# Editing a nanobody against a DUF86 domain-containing protein

The target was a DUF86 domain-containing protein from Actinomycetes, possibly a single domain of it. All structures and binding effects described here were computed, not measured.

Target sequence: MVDETRVSRLLLALSEELGFLAEEAAAPVARQQDRAVRRGVKYALATAVEACVDIAHHVCASEGWGPLNNNAHSMLVLSRHGVLSADLAGRMSRAVGFRNVLVHEYIEVDEELVTARLADHGDLHEFAAAVAEFVTRSAER

Starting nanobody: EVQLVESGGGLVQAGGSLRLSCVASGITISGDPVAWYRQPPGNERDWVATILKRGTDYADSVKGRFTVSRDNAKNTLYLQMNSLEPEDTATYYCWDLRYLIWGQGTLVTVSS

In silico complex, binder last:
């Protein structure tokens, strides 16, 4: 059985990073280009995706949907069990790939992709809703 | 009893405006992340917007047309919808991320 309290805490943690990203996405271009701000954006993007992965792992473990091959695979497993649409699972798998670049390739991060992801992180909101809907429906069973 | 109740839906012509309300009871939603989602007839749920502690996020399809606001004194979240299009036809509901609760929804129909 999925632990609603744990999911809520992870969603709140995700929402903190989404709030930072929303605030910085609305900022003037000069601020968005500030070196410290860009490092914060990269950290927020990576941390947000990590929260999503943690939720995916918790749901899969609680439902007995294993074994998981890797973090991206967890998104596909959620799709196979109807938590995520196939399209959303694909987008989330690519977000996991992007997070891996952010944490392992400091010098070669594509700054244009960071800018694009600062401007568009709707996949993380859709993930949150899909999981919340699943958790709510499971509690009612 | 904890609940969220949406209202303000109805029939409107394309190009028109509506303001939706989400009223919370049994909990205080000030400071909580709260989102608007919609479900078009026969289609899957779409994210619309989320009001967060530090800012507000909007789906690309509604940016510039929809605005979320919060009135803490009334424990209410609003969705102002302008320049409505037939594709905006859906049941709209709000969702509080902290308590994992959803409203019952309010139907918006945009006629061409």
């Amino acid at each position: 059985m999925v632990d609603e309290t744990r999911v809520s805490r992870l969603l709140l943690a995700l929402s903190e990073e989404l709030g930072f990203l929303a605030e910085e996405a609305a900022a003037p271009v000069a601020r968005q280009q500030d070196r410290a701000v860009r490092r914060g954006v990269k950290y927020a993007l990576a941390t947000a995706v990590e929260a999503c992965v943690d939720i995916a792992h918790h749901v899969c473990a609680s439902e007995g949907w294993g074994p998981l091959n890797n973090n991206a695979h967890s998104m596909l497993v959620l799709s196979r069990h109807g938590v995520l649409s196939a399209d959303l699972a694909g987008r989330m798998s690519r977000a996991v790939g992007f997070r891996n670049v952010l944490v392992h390739e400091y010098i070669e991060v594509d700054e244009e992709l960071v800018t694009a992801r600062l401007a568009d992180h709707g996949d993380l909101h859709e993930f949150a809703a899909a999981v919340a809907e699943f958790v709510t429906r499971s509690a009612e069973r | 009893e904890v609940q969220l109740v949406e209202s303000g839906g109805g029939l409107v012509q394309a190009g028109g405006s509506l303001r939706l309300s989400c009223v919370a009871s049994g909990i205080t939603i000030s400071g909580d992340p709260v989102a608007w989602y919609r479900q078009p007839p026969g289609n899957e749920r779409d994210w619309v917007a989320t009001i967060l502690k530090r800012g507000t996020d909007y789906a690309d399809s509604v940016k510039g047309r929809f605005t979320v606001s919060r009135d803490n004194a009334k424990n209410t979240l609003y969705l102002q919808m302008n320049s409505l299009e037939p594709e905006d036809t859906a049941t709209y509901y709000c969702w509080d991320l902290r308590y994992l609760i959803w409203g019952q929804g309010t139907l918006v129909t945009v006629s061409s």

Numbering runs sequentially along each chain, with no antibody scheme. Residues belong to the nanobody unless assigned to the target.

The starting design lay across a largely helical surface. Along one stretch, Pro33, Leu52, Arg98 and Leu100 covered the target's Ser8 to Gly19, and Arg54 formed a salt bridge with target Glu23. Along another, Tyr37, Thr50 and Asp57 hydrogen-bonded to target His125, with Asp57 also bonding to target His121. Trp47, Trp95 and Trp102 packed between the target's Gly122 and Thr136, and Arg45 paired with target Glu133.

Each candidate was made from, and compared with, the best design so far, called the template.

## 1. Positions 30 and 52

Changing serine 30 to aspartate and leucine 52 to phenylalanine was predicted to boost binding. Position 30, in CDR1, had no stable contact in either form. In CDR2, Phe52 covered target Ser15, Leu18 and Gly19, as leucine had. A glycine leaves a helix surface open, so a flat ring may have filled it better, though the edits were not separated. Leu97 gained packing on target Leu11 and Leu12, while Arg54 lost its packing. Both edits entered the template.

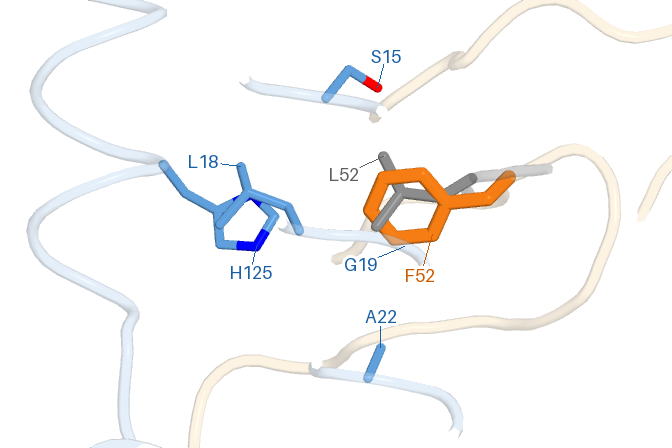
Leucine 52 to phenylalanine, with the old side chain gray, the new one orange and target residues, including Ser15, Leu18 and Gly19, blue. In every panel, a dashed line is a polar contact in that particular model; the text counts only contacts that most of the models share.

## 2. Positions 33, 52 and 57

Proline 33 to tyrosine, phenylalanine 52 to tyrosine and aspartate 57 to isoleucine together ranked far lower. No reliable binding arrangement emerged. Isoleucine could not supply Asp57's hydrogen bonds to target His121 and His125, and tyrosine may have been too bulky where Pro33 met target Leu12 and Ser15. The template was kept.

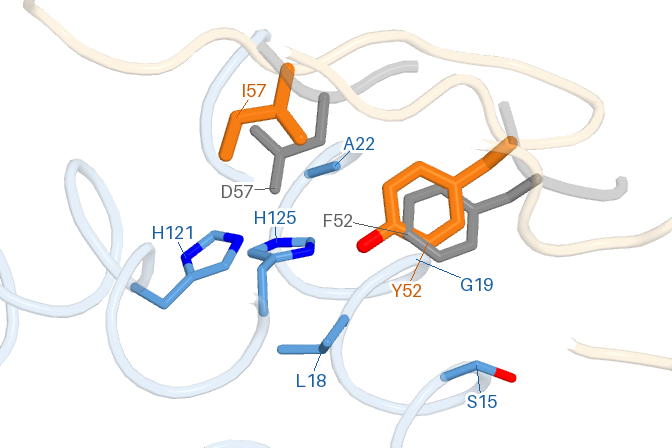
Phenylalanine 52 to tyrosine and aspartate 57 to isoleucine, near target Leu18, His121 and His125.

## 3. Positions 52 and 95

With phenylalanine 52 to tyrosine and tryptophan 95 to tyrosine, the candidate was far inferior by the score. Its placement was uncertain. Trp95, in CDR3, had covered target Ala128, Ala129 and Ala132, and a smaller ring might have covered these alanines less well, although the added hydroxyl at 52 could also have contributed. Neither edit was retained.

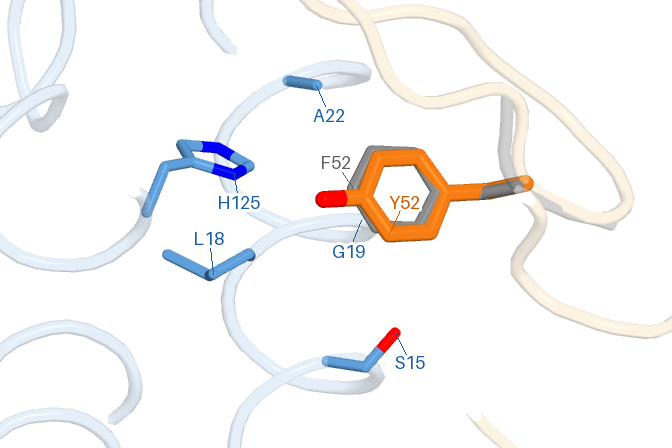
Phenylalanine 52 to tyrosine, beside target Ser15, Leu18 and Gly19.

## 4. Positions 54 and 56

The CDR2 edits arginine 54 to histidine and threonine 56 to lysine were predicted to be neutral. The salt bridge to target Glu23 became a glancing contact, while position 56 only grazed target Ala22 before and after. That bridge therefore seemed dispensable, perhaps because water competes for exposed charges. The template stayed unchanged.

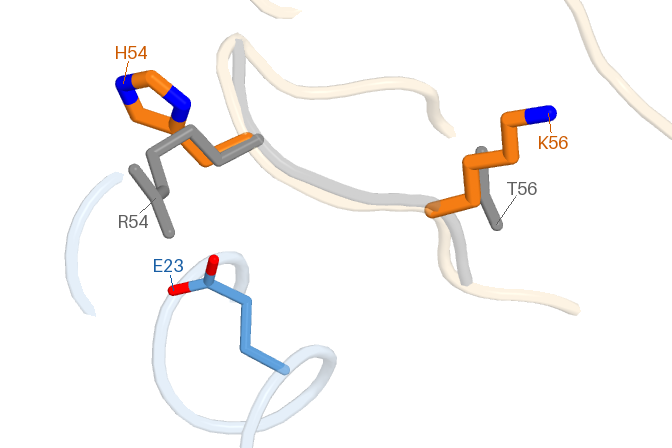
Arginine 54 to histidine and threonine 56 to lysine, with target Glu23.

## 5. Positions 52, 57 and 98

Combining phenylalanine 52 to glycine, aspartate 57 to asparagine and arginine 98 to lysine was predicted to be strongly deleterious. The nanobody could not be placed with confidence. Glycine removed the ring from target Leu18 and Gly19, and asparagine removed the charge beside the target histidines. Either loss could have mattered, and the candidate was dropped.

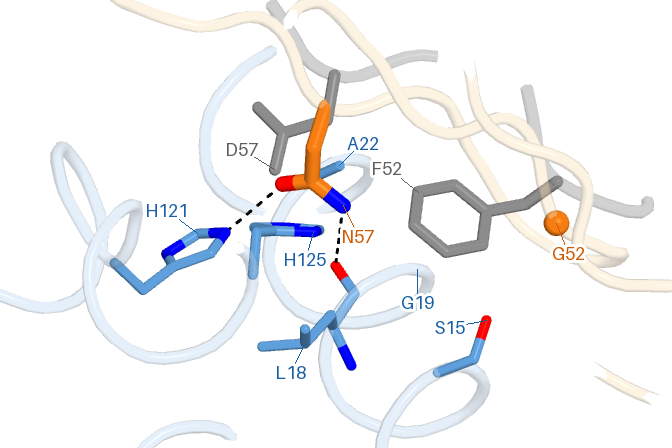
Phenylalanine 52 to glycine and aspartate 57 to asparagine, near target Leu18, Gly19, His121 and His125.

## 6. Positions 32, 52 and 57

Aspartate 32 to asparagine, phenylalanine 52 to leucine and aspartate 57 to glutamate gave a much lower rank. The edited residues' contacts explained little: position 32 stayed unengaged, Leu52 kept the same partners, and Glu57 still bonded to target His121 and His125. However, Tyr37 lost its bond to the target His125 backbone and its packing on target Ala129, so the longer acid may have shifted the framework. The template stood.

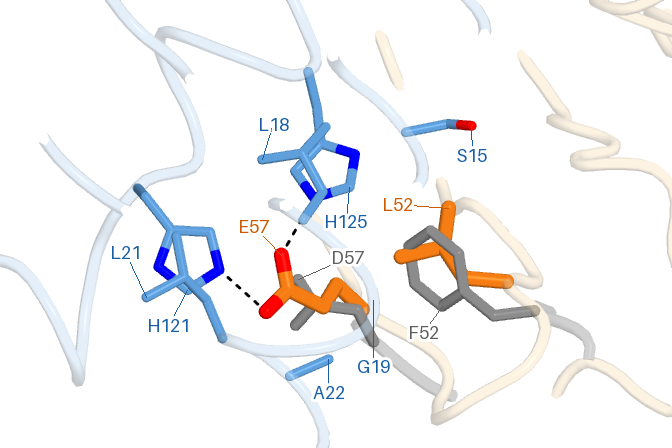
Aspartate 57 to glutamate and phenylalanine 52 to leucine, near target Leu18, Ala22, His121 and His125.

## 7. Positions 29, 98 and 99

The candidate carrying isoleucine 29 to phenylalanine, arginine 98 to proline and tyrosine 99 to leucine was superior by the score. Positions 29 and 99 made no lasting target contact in either form. Pro98 kept arginine's backbone hydrogen bond to target Ser8 and its packing on target Leu12, neither of which needs a charge. Proline may have stiffened CDR3, but its share of the gain was not isolated. Leu97 moved from target Leu11 and Leu12 toward target Ala128, and Leu100 reached target Glu4. All three edits were carried forward.

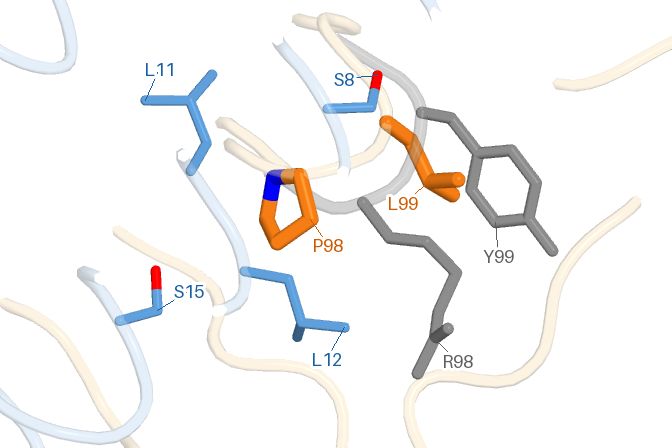
Arginine 98 to proline and tyrosine 99 to leucine, near target Ser8 and Leu12.

## 8. Positions 54 and 100

Arginine 54 to serine with leucine 100 to valine was predicted to diminish binding sharply. Position 54 was marginal before and after. Leu100 had packed against target Glu4 and Ala132, whereas the shorter valine met target Ser8, Ala132 and Val135. Contacts from Leu97 to target Ala128 and Trp102 to target Glu133 disappeared, suggesting that CDR3 had settled less favorably. The edits were discarded.

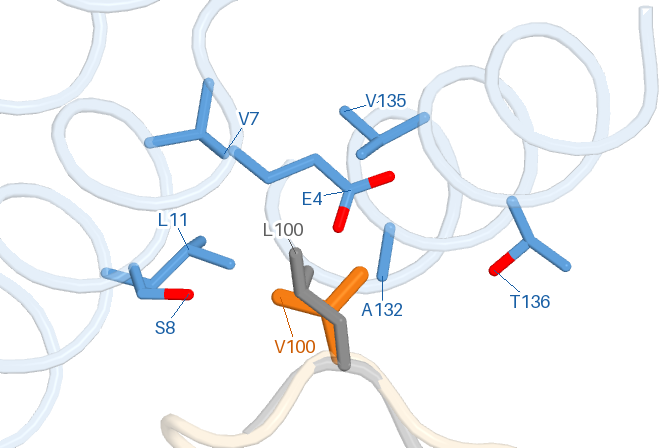
Leucine 100 to valine, among target Glu4, Ser8, Ala132 and Val135.

## 9. Positions 52 and 97

After phenylalanine 52 to tyrosine and leucine 97 to tryptophan, the design ranked lower. Tyr52 gained a hydrogen bond to target His125 but left target Ser15. Leu97 had rested on target Ala128 and Ala129, while tryptophan spread from target Ala128 to Leu11, Leu14, Ser15 and Leu18. Meanwhile, Arg45 lost its salt bridge and Pro98 left target Leu12. The added bulk may have displaced useful contacts. The template remained.

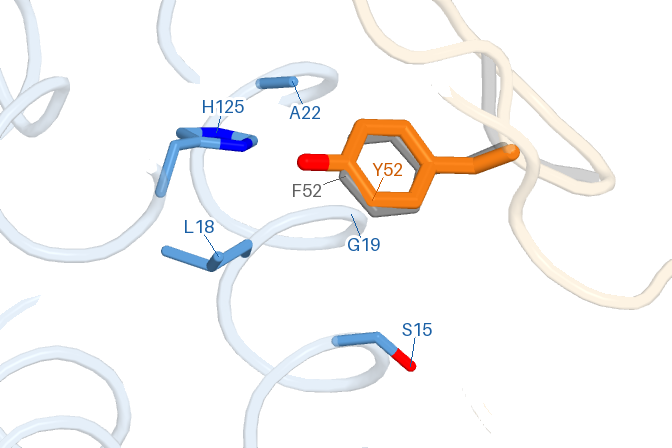
Phenylalanine 52 to tyrosine, with target Ser15, Leu18, Ala22 and His125.

## 10. Positions 57 and 95

Aspartate 57 to leucine and tryptophan 95 to alanine proved far inferior by the score. Leu57 still touched target Ala22 and His121 but could not hydrogen-bond to the histidines. Ala95 fell short of target Ala129, and Arg45's salt bridge also broke. Polar anchoring and packing were thus lost together, a likely cause of the drop. Neither edit was kept.

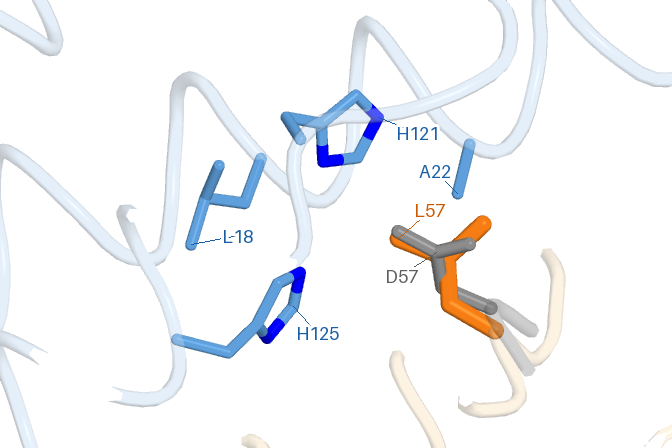
Aspartate 57 to leucine, beside target Ala22, His121 and His125.

## 11. Positions 52 and 57

A large loss of binding was predicted for phenylalanine 52 to tyrosine with aspartate 57 to arginine. Tyr52 bonded to target His125, and Arg57 formed a salt bridge with target Asp120. These apparently did not make up for losing Asp57's bonds to the histidines and Trp47's bonds to target His125 and Glu126. The template was unchanged.

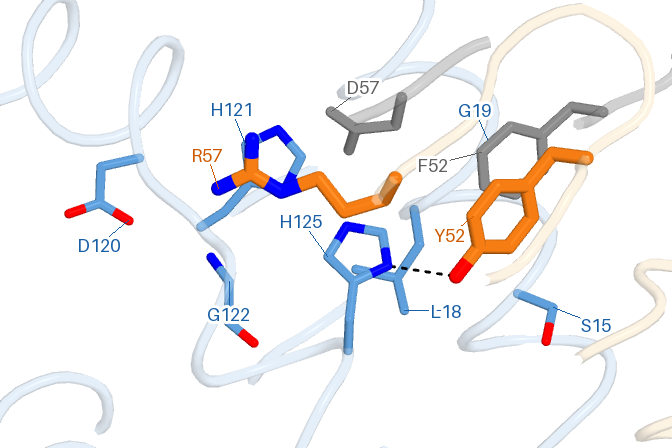
Phenylalanine 52 to tyrosine and aspartate 57 to arginine, near target Asp120, His121 and His125.

## 12. Positions 56 and 100

Editing threonine 56 to valine and leucine 100 to arginine lowered the rank greatly. No dependable model of the complex resulted. Thr56 had scarcely reached the target, making position 100 the likelier cause: a long, charged side chain may have fitted poorly against target Ala132. The candidate was set aside.

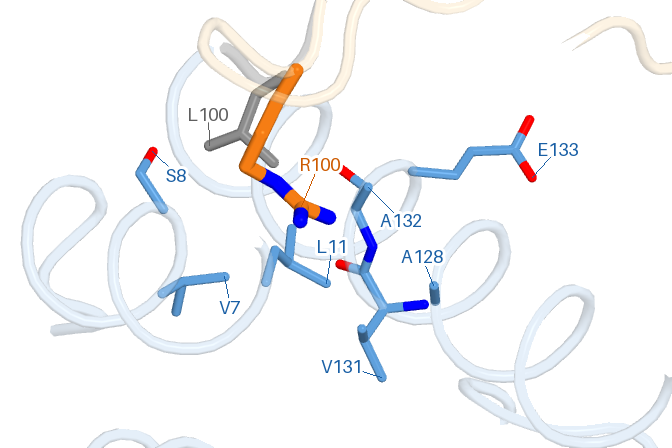
Leucine 100 to arginine, overlaid on the template's pose near target Ser8, Leu11 and Ala132.

## 13. Positions 33 and 52

Proline 33 to threonine and phenylalanine 52 to glutamate were predicted to be highly deleterious together. Thr33 only brushed target Ser15, where proline had packed. Glu52 gave up the ring's coverage of target Ser15, Leu18 and Ala22, merely skimming target Gly19, and Thr50 lost its bond to target His125. This mostly nonpolar patch probably offered a carboxylate little in return for shedding water. The template was retained.

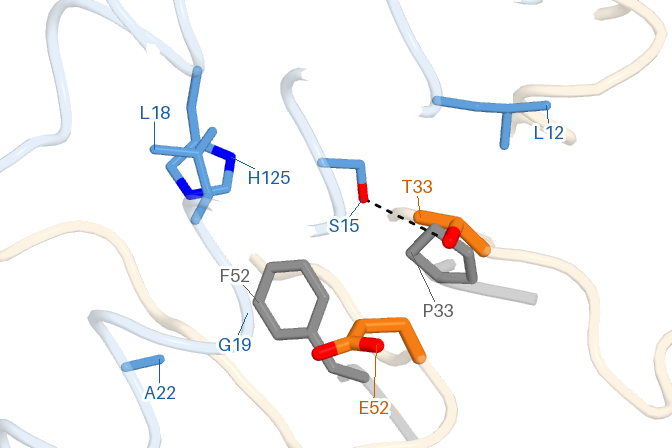
Phenylalanine 52 to glutamate and proline 33 to threonine, near target Leu12, Ser15 and Gly19.

## 14. Positions 52, 57 and 98

The combination of phenylalanine 52 to leucine, aspartate 57 to serine and proline 98 to arginine ranked far below the template. Arg98 reproduced proline's contacts, but Leu52 no longer reached target Ala22. Ser57 touched target His125 without bonding to either histidine, and Trp47 also lost its bond to target His125. A weaker hold around CDR2 was the plausible explanation. No edit was adopted.

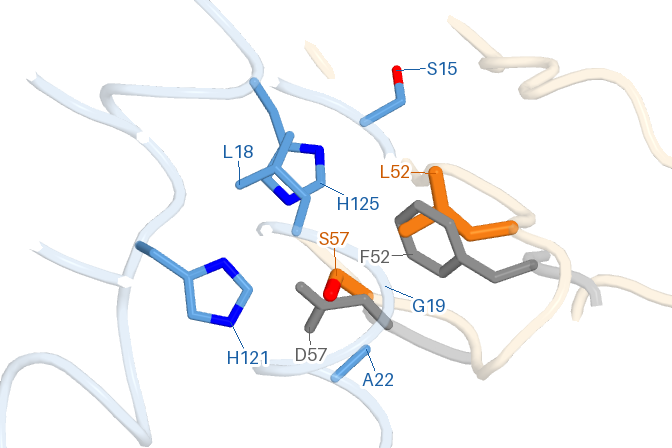
Phenylalanine 52 to leucine and aspartate 57 to serine, near target Ala22, His121 and His125.

## 15. Positions 50 and 97

For threonine 50 to tyrosine with leucine 97 to histidine, predicted binding diminished steeply. The binding mode was unresolved. A large ring may have crowded the spot where Thr50 bonded to target His125, while histidine brought polarity to Leu97's place on target Ala128 and Ala129. The template stayed.

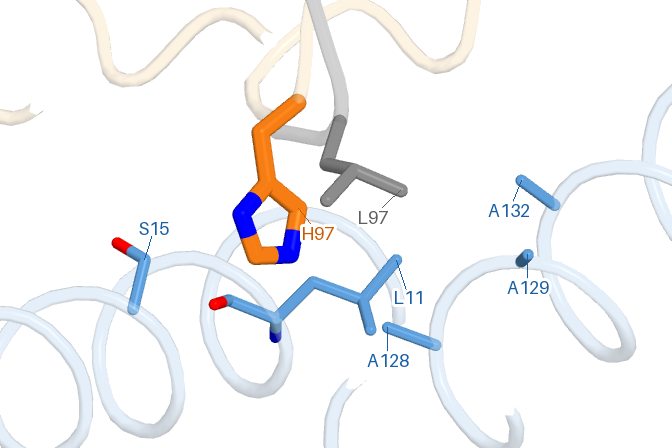
Leucine 97 to histidine, near target Leu11, Ala128 and Ala129.

## 16. Positions 57, 97 and 100

Aspartate 57 to leucine, leucine 97 to lysine and leucine 100 to glutamate made a candidate that was greatly inferior by the score. It had no trustworthy orientation. The edits removed a hydrogen-bonding group and put charges where leucines had covered target alanines, any of which might have unsettled the complex. None went forward.

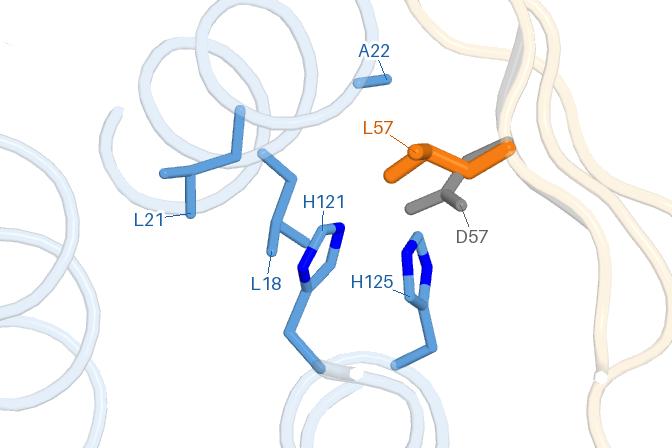
Aspartate 57 to leucine, superimposed on the template's pose beside target Ala22, His121 and His125.

## 17. Positions 97 and 98

Leucine 97 to arginine together with proline 98 to leucine ranked much lower. The modelled placement was unreliable. Arginine may have been ill suited to target Ala128 and Ala129, and losing proline may have loosened the loop by target Ser8. The template was kept.

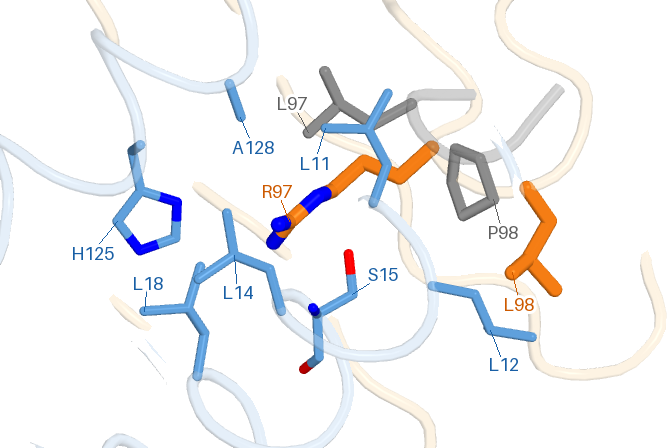
Proline 98 to leucine and leucine 97 to arginine, laid onto the template's pose near target Leu11, Leu12 and Ala128.

## 18. Positions 32 and 34

Aspartate 32 to arginine and valine 34 to leucine were predicted to be beneficial. Neither CDR1 position held a steady target contact before or after, so direct contacts did not explain the gain. Elsewhere, Arg45 added a salt bridge to target Glu126 and Thr50 packed against target His125, while Asp57 lost its packing on target His121. Altered internal packing or a more positive charge facing an acidic surface might have helped. Both edits joined the template.

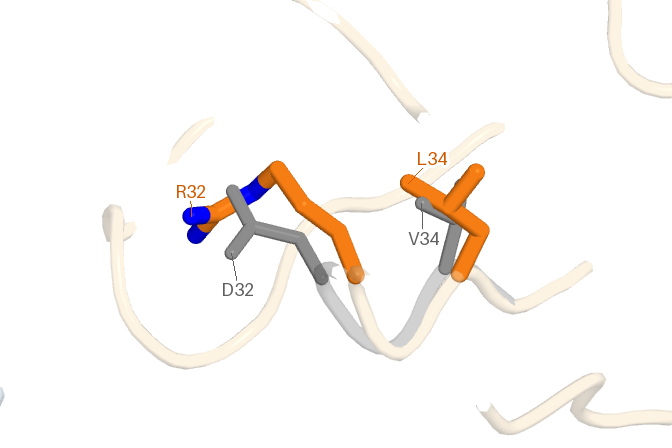
Aspartate 32 to arginine and valine 34 to leucine, with no target residue near enough to be drawn.

## The resulting design

Candidate 18 was the best overall, ranking far higher than the start, with a confidently predicted interface. It carried Phe29, Asp30, Arg32, Leu34, Phe52, Pro98 and Leu99.

Final nanobody: EVQLVESGGGLVQAGGSLRLSCVASGITFDGRPLAWYRQPPGNERDWVATIFKRGTDYADSVKGRFTVSRDNAKNTLYLQMNSLEPEDTATYYCWDLPLLIWGQGTLVTVSS

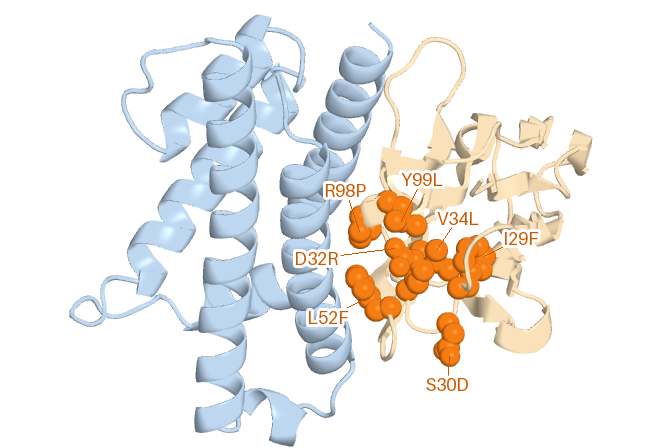
The whole final complex, with the target pale blue, the nanobody pale orange and side chains that differ from the start as orange spheres.

## What the predictions favor on this target

Edits always came in groups, so these preferences are inferences.

The predictions favor a polar anchor around target His125, built from Tyr37, Trp47, Thr50 and Asp57, with Arg45 pairing with target Glu126 and Glu133. Position 57 appears to need a short acid bonding to both target histidines: every candidate that replaced it ranked far lower, even with glutamate.

Around that anchor, they favor well-fitted nonpolar side chains. These are phenylalanine at 52 over target Ser15, Leu18, Gly19 and Ala22, prolines at 33 and 98 by target Ser15 and Leu12, and Trp95, Leu97, Leu100 and Trp102 along the target's Ala128 to Thr136. Arg54's salt bridge seems optional, while edits without direct contact, especially in CDR1, can help.

The predictions argue against charges at 52, 97 or 100, smaller side chains at 52, 95 or 100, and extra bulk at 33, 50 or 97. They also disfavor tyrosine at 52, and more generally any new contact gained at the expense of the established ones.